Biochemist: The target is an HTH araC/xylS-type domain-containing protein from unclassified Acidobacteriota.

Target sequence: MKITDFIDNHPGKVDCNLDNICKQLGLALSGRQARRVFRRAMRIGFKEYLKKSRLAFAAEQLKKTTTVPIKAIAADAGYERTAEFGRSFKSLFLLSPTEFRAVWRQNKRAA

Starting antibody Fv, numbered sequentially along each chain: VH: EVQLVESGGGLVRPGRSLRLSCTVSGFPVGDYAISWVRQAPGKGLEWISFINSKAYDSTKEYAASVKGRFTISRDDSKNIAYLQMNSLKTEDTAVYYCTRVTNTSGRIGLPGVMHVWGQGTTVTVSS VL: DIQMTQSPSSLSASVGDRVTITCRTSQDISSNLAWYQQKPGKAPKLLIFDAFMRYTGVPSRFSGSGSGTVFTLTISSLQPEDFAAYYCQQGYSFPLTFGQGTRLEIK

Folding the sequences together gives this model.
């Protein structure tokens, strides 16, 4: 799906407004039409998909570095507030960003 | 604080019905997937039912052992999930747990992991 | 349906021992495996998700490994509170399935 490809390549830079995304991609769809098409095709709402995509991007960044501050990773994932990022990340990945990074490092060192 | 509390268990005769409730606090019940897992005395864990979050259109799933007899549902205004159990059999005797489920995988549509559990309610089906 | 087979079914060990429990799946589930601990009369609690990610509050002596079809839970130095039942669970496809369980007892 063109919308998911766009999100997956640039999750932290994607506007949460689906009307704007359709304009950027040159799609002849209203935001309302696009939301319905997206939900039918993906079996998930657009807002939740974007949230999951941004958090997955952040998780990959946490795996790659020990030195980049959590605040910077949150900003790169499209979050204005680090606290909101922390809550959302923990809701999906069950660990705070700090815990996630620490546990990932411990497992990689053991391997 | 996130909590799930099961209620409605008891002793019933085979063929009868029972409705279990899972009272949820600390989060809107429609924001997460909810699952029922049971454990017969001295036995292992058996998943039996699942209702997805509203973001996934509240789709429902059942284990073959209960499909057609059990119905999972949710009342968002009361913050309660339910398991309606009809045509109960002696093999339905178990402790019934409700759980909150999260898909941590990054792939859309996977069932996920049960990270919050209630303490369970006991159902005994006996003549 | 994805069958989950744990080994051993029961295990006796002493405090301070290192133990390993294995979970085998009938098909590739990538890293979509969770481990639970259950003490008598209590609800299960999550230990490990995504094969090796330790849940909040779980002691570092618990570790998970594996992907695909073979997974392990390791307890590096048993403590008295670790004597319990352990279950693996796949979160890859419906129906959700658990291993049959492993009972870990004091030797």
């Amino acid at each position: 799906m063109k919308i998911t490809d766009f999100i997956d390549n640039h999750p932290g830079k994607v506007d949460c407004n689906l009307d704007n995304i359709c304009k950027q991609l040159g799609l002849a769809l209203s935001g309302r039409q696009a939301r319905r098409v997206f939900r039918r095709a993906m079996r998930i709402g657009f807002k939740e998909y974007l949230k999951k995509s941004r958090l997955a991007f952040a998780a990959e960044q946490l795996k790659k570095t020990t030195t980049v501050p959590i605040k910077a990773i949150a900003a790169d994932a499209g979050y204005e507030r680090t606290a909101e990022f922390g809550r959302s990340f923990k809701s999906l990945f069950l660990l705070s960003p700090t815990e996630f990074r620490a546990v990932w490092r411990q497992n990689k060192r053991a391997a | 604080e996130v909590q799930l509390v099961e209620s409605g268990g008891g002793l019933v005769r085979p063929g009868r019905s029972l409705r279990l409730s899972c009272t949820v606090s600390g989060f809107p019940v429609g924001d997460y997937a909810i699952s029922w897992v049971r454990q017969a005395p001295g036995k292992g864990l058996e998943w039996i039912s699942f209702i997805n979050s509203k973001a996934y259109d509240s789709t429902k799933e059942y284990a073959a052992s209960v499909k057609g007899r059990f119905t999972i549902s949710r009342d968002d205004s009361k913050n309660i999930a339910y398991l309606q159990m009809n045509s109960l059999k002696t093999e339905d005797t178990a402790v019934y747990y409700c759980t909150r489920v999260t898909n941590t995988s990054g792939r859309i549509g996977l069932p996920g992991v049960m990270h919050v559990w209630g303490q369970g309610t006991t159902v005994t089906v006996s003549s | 349906d994805i069958q989950m087979t744990q080994s051993p079914s029961s295990l006796s060990a002493s405090v301070g021992d290192r133990v390993t429990i294995t979970c085998r799946t009938s098909q590739d589930i990538s890293s979509n495996l969770a481990w639970y601990q259950q003490k008598p009369g209590k609800a299960p609690k999550l230990l490990i998700f995504d094969a090796f990610m330790r849940y909040t509050g779980v002691p570092s002596r618990f570790s998970g490994s594996g992907s695909g079809t073979v997974f392990t839970l390791t307890i590096s130095s048993l403590q008295p509170e670790d004597f319990a039942a352990y279950y693996c669970q796949q979160g890859y496809s419906f129906p959700l399935t658990f291993g049959q369980g492993t009972r870990l007892e004091i030797k």

Structural biologist: Every structure and binding outcome here is a prediction from a modeled interface, not a measurement.

Biochemist: What happens with HC Y56F + D57R?

Structural biologist: In CDR-H2, Y56 rests against target I44 and D57 forms a salt bridge with target R39. Predicted affinity is far lower, with no reliable pose. Facing R39 with another positive charge probably hurts, though the lost tyrosine hydroxyl may contribute.

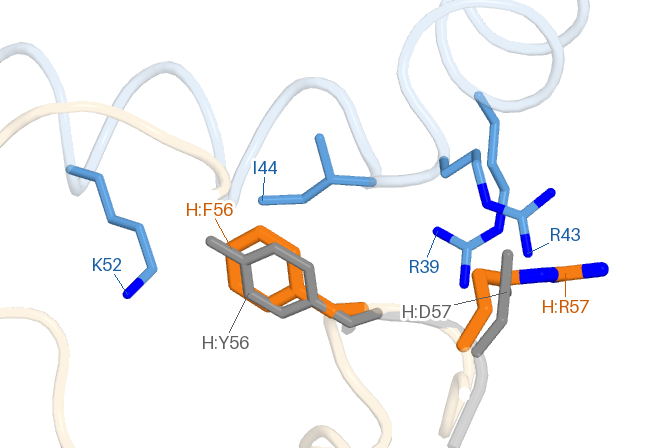
HC Y56F + D57R near target R39, R43, I44 and K52, with old side chains gray, new ones orange and target residues blue. Only one of the repeated predictions is pictured each time, with dashes for its possible hydrogen bonds; only those that persist from model to model count as bonds in the text.

Biochemist: And HC T102W?

Structural biologist: This CDR-H3 threonine sits against target L92 and L94. The mutant is strongly disfavored by the calculation and cannot be placed confidently. The indole is probably too bulky here.

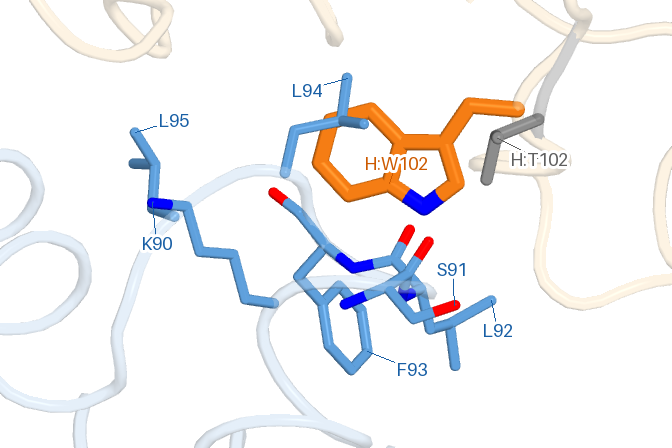
HC T102W laid onto the earlier design's pose, with target K90 through L95.

Biochemist: What about HC T104N, in the same loop?

Structural biologist: T104 touches target F93 and L94. The result is a predicted loss, without a dependable pose. Threonine's methyl group may suit these nonpolar neighbors better than an amide does.

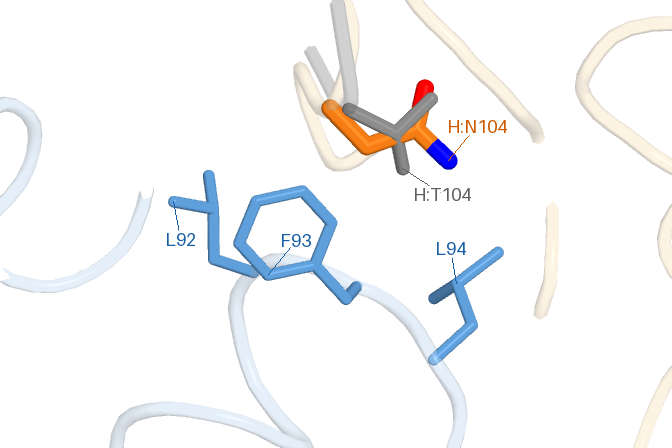
HC T104N beside target L92, F93 and L94.

Biochemist: How does HC T104D + LC F52I fare?

Structural biologist: Besides T104, this replaces a CDR-L2 ring that lies against target W104 and N107, while its backbone hydrogen-bonds to N107. The pair ranks worse, and its pose is uncertain. A charge beside target F93 and L94 could be costly, but the two effects can't be separated.

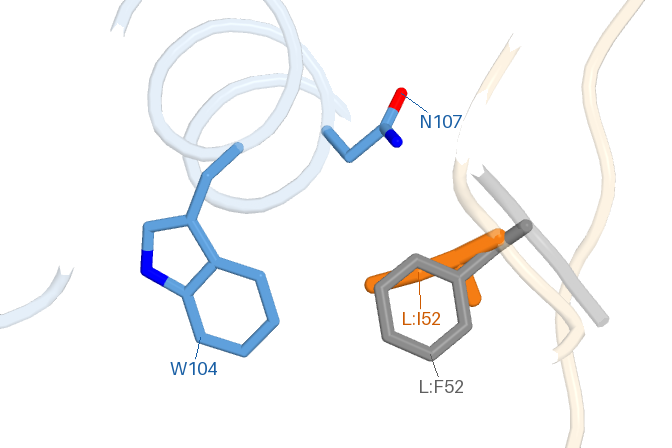
LC F52I beside target W104 and N107.

Biochemist: What does LC T56W do?

Structural biologist: T56, in CDR-L2, hydrogen-bonds to target E99 and the backbone of target L94. Predicted affinity is much lower, and no convincing pose emerges. Tryptophan removes the small hydroxyl-bearing side chain and probably crowds the site.

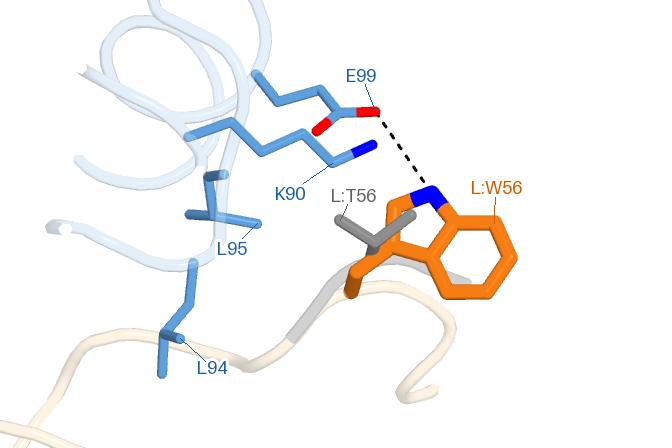
LC T56W with target K90, L94, L95 and E99.

Biochemist: And LC F49Y?

Structural biologist: This framework phenylalanine nestles against target F93, L94 and L95. The mutant underperforms badly in silico, leaving no trustworthy pose. The nonpolar patch may have neither room nor a partner for a hydroxyl.

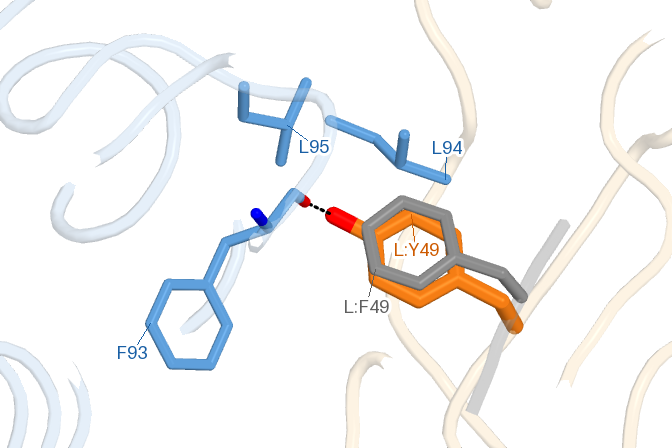
LC F49Y beside target F93, L94 and L95.

Biochemist: How about LC Y55H?

Structural biologist: Y55, in CDR-L2, leans on target L94. The calculation disfavors the change and settles on no clear pose. A smaller, more polar ring probably covers the leucine less well.

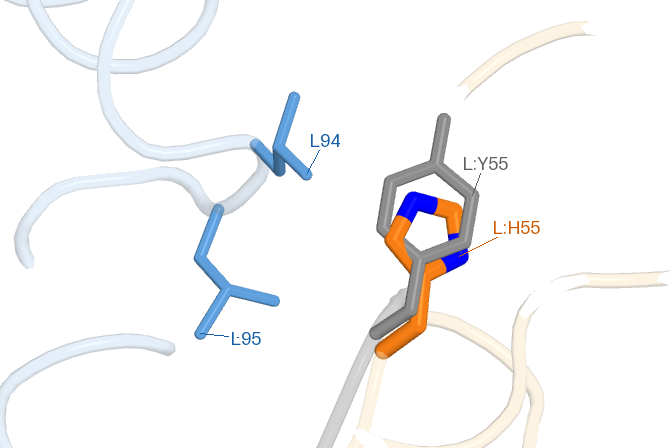
LC Y55H near target L94 and L95.

Biochemist: What comes of HC N103E?

Structural biologist: N103, in CDR-H3, only grazes target L92. Glutamate ranks worse, with an unresolved pose. So slight an original contact doesn't explain the loss.

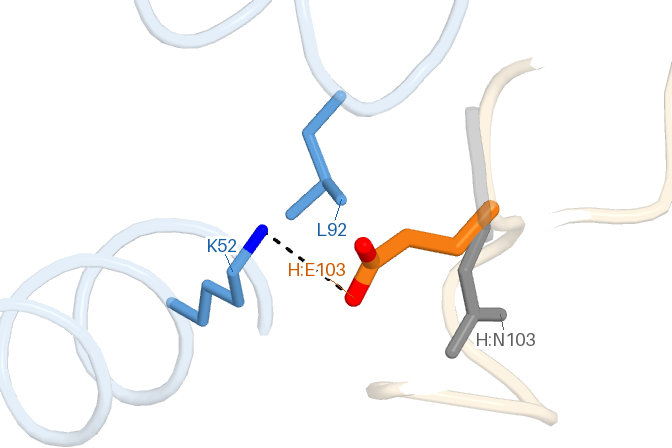
HC N103E near target K52 and L92.

Biochemist: And HC N103V?

Structural biologist: Replacing that same lightly touching asparagine gives a large predicted loss, again without a reliable pose. Perhaps branching next to the backbone disturbs the loop, but that is conjecture.

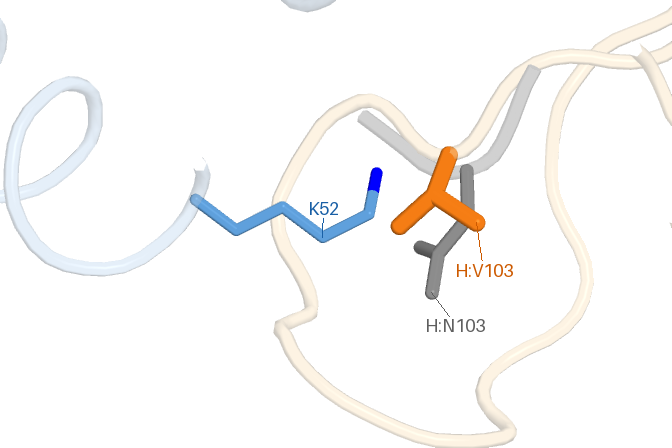
HC N103V near target K52.

Biochemist: What about LC M53L?

Structural biologist: M53, in CDR-L2, fits against target F100 and V103. The mutant ranks far worse and has no credible pose. Both residues are hydrophobic, so shape likely matters: flexible methionine may fit where branched leucine cannot. The starting design is still the current lead.

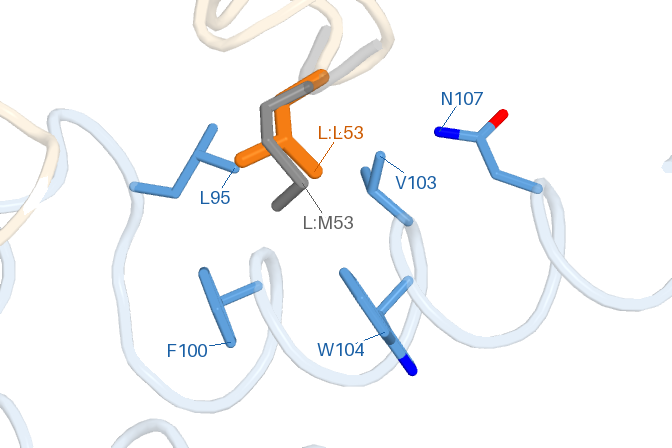
LC M53L among target L95, F100, V103, W104 and N107.

Biochemist: How does HC L110P + LC F52T do?

Structural biologist: L110, in CDR-H3, has no consistent target contact, while F52 lies against target W104 and N107. Predicted affinity is higher, and this becomes the current lead. T52 gives up the ring's packing but keeps the backbone hydrogen bond to N107 and adds another to that residue. P110 makes no consistent contact either.

Elsewhere, HC Y56 gains a hydrogen bond to target K52, HC V113 meets target L94, and LC T56 packs against target E99. Hydrogen bonds from HC Y32 to target S91 and from HC A55 to target G45 disappear. Proline may stiffen the loop and threonine may suit the polar N107, but neither can be credited alone.

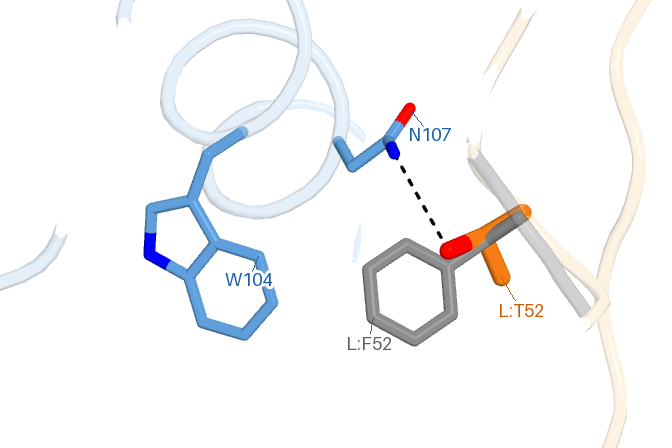
LC F52T beside target W104 and N107.

Biochemist: On that background, what about HC Y32K + Y56M?

Structural biologist: Y32, in CDR-H1, just brushes target S91, and Y56 contacts target I44 and hydrogen-bonds to target K52. The mutant underperforms the current lead in silico. K32 hydrogen-bonds to both the side chain and backbone of S91. M56 keeps I44 but loses the K52 bond, and LC T56 stops packing against target E99. Those losses may outweigh the new bonds, though neither mutation is isolated.

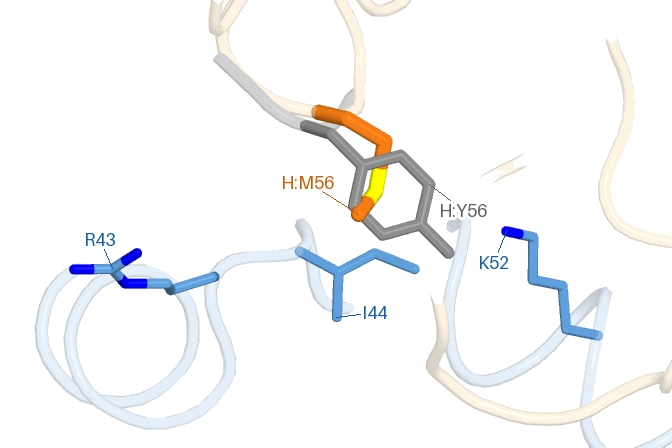
HC Y56M near target R43, I44 and K52.

Biochemist: And HC I108F?

Structural biologist: This CDR-H3 isoleucine touches target I44 and Y49 in the starting design, but has no stable contact in the current lead. The mutation is favored by the calculation and carried forward. F108 settles against target Y49, K52, S53, A56 and L92, and HC Y32 now rests on target S91. The longer, flat side chain probably fills a largely nonpolar surface that isoleucine leaves uncovered.

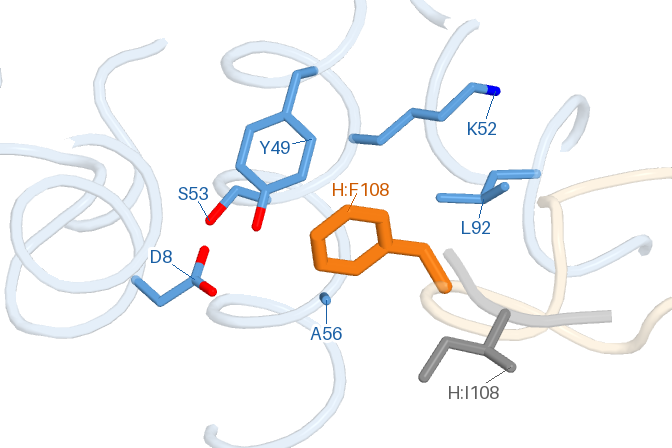
HC I108F, with the old binder laid onto the new pose, among target D8, Y49, K52, S53, A56 and L92.

Biochemist: What does LC F49W give?

Structural biologist: In the current lead, F49 contacts target L94 and L95. The predicted loss is large, with no dependable pose. Since tyrosine also fares poorly, the site probably admits nothing bigger than phenylalanine.

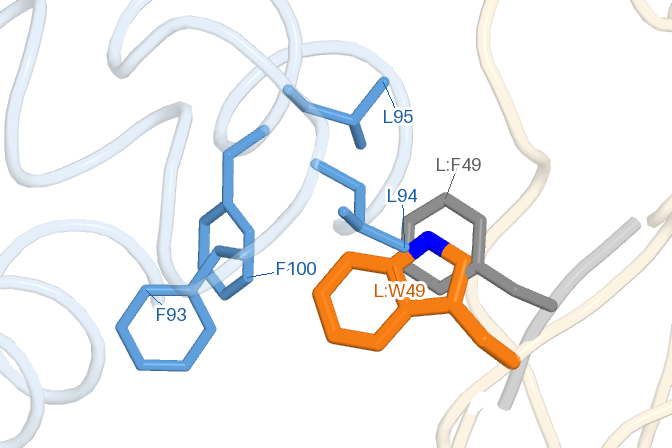
LC F49W near target F93, L94, L95 and F100.

Biochemist: What about HC N103D?

Structural biologist: N103 now has no persistent target contact. Aspartate brings a predicted gain and joins the current lead. It forms a salt bridge with target K52, and LC M53 additionally reaches target W104. Aspartate probably helps by adding charge while keeping asparagine's shape. Glutamate's earlier loss could reflect its extra length, or the different background, which lacked HC F108, HC P110 and LC T52.

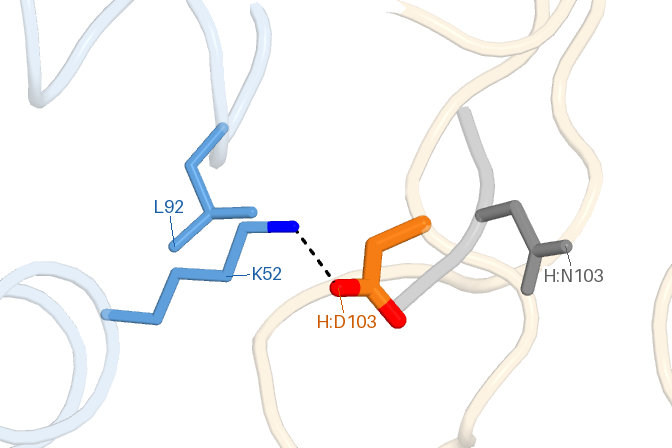
HC N103D near target K52 and L92.

Biochemist: And HC F108Y?

Structural biologist: F108 lies against target Y49, K52, S53 and L92. Tyrosine ranks worse, so phenylalanine stays. Y108 keeps only a glancing contact with K52, suggesting that the hydroxyl doesn't fit and displaces the ring.

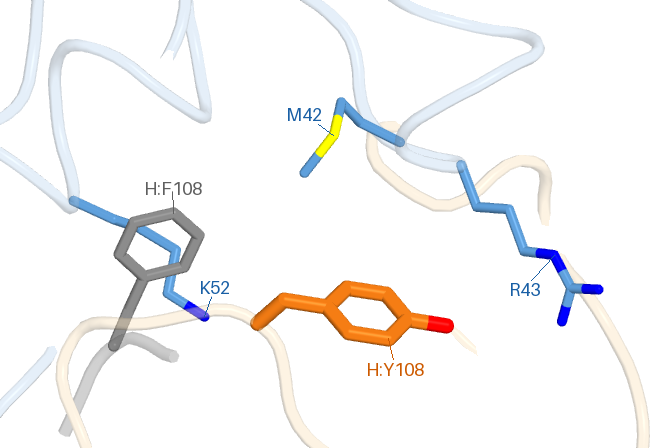
HC F108Y, with the old binder laid onto the new pose, near target M42, R43 and K52.

Biochemist: Which design is best overall?

Structural biologist: The one carrying HC N103D + I108F + L110P and LC F52T. It ranks far better than the start, with a confidently predicted interface.

Final sequence: VH: EVQLVESGGGLVRPGRSLRLSCTVSGFPVGDYAISWVRQAPGKGLEWISFINSKAYDSTKEYAASVKGRFTISRDDSKNIAYLQMNSLKTEDTAVYYCTRVTDTSGRFGPPGVMHVWGQGTTVTVSS VL: DIQMTQSPSSLSASVGDRVTITCRTSQDISSNLAWYQQKPGKAPKLLIFDATMRYTGVPSRFSGSGSGTVFTLTISSLQPEDFAAYYCQQGYSFPLTFGQGTRLEIK

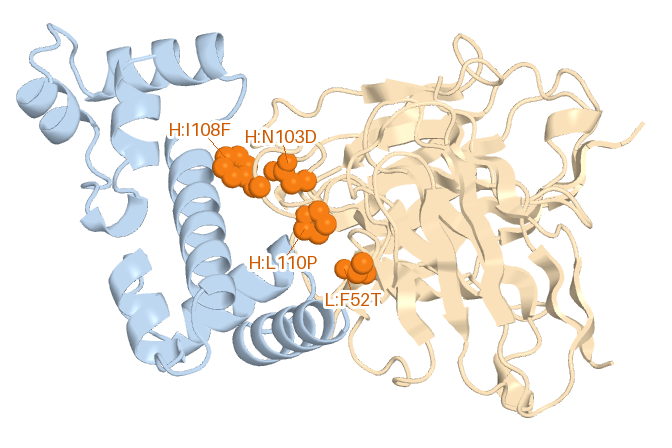
The final complex, with the target pale blue, the binder pale orange and side chains that differ from the start as orange spheres.

Biochemist: So what does this target want from a binder?

Structural biologist: The predictions favor close-fitting cover around target L94. In the final model, HC T102, P110, V113 and H115 and LC F49 and Y55 all contact it. Flexible LC M53 extends that cover to target F100, V103 and W104, while HC F108 puts a plain aromatic ring against target Y49, K52, S53 and L92.

Around this core, they favor matched polar partners: the short acids HC D57 and D103 for target R39 and K52, and the small hydroxyl-bearing LC T52 and T56 for target N107 and E99.

They disfavor tryptophan at HC 102, LC 49 or LC 56, an added ring hydroxyl at LC 49 or HC 108, and leucine at LC 53. Histidine at LC 55, asparagine at HC 104, and valine or glutamate at HC 103 also lose ground in the starting background. A positive charge facing target R39 is probably best avoided too, though that evidence comes from a double mutant.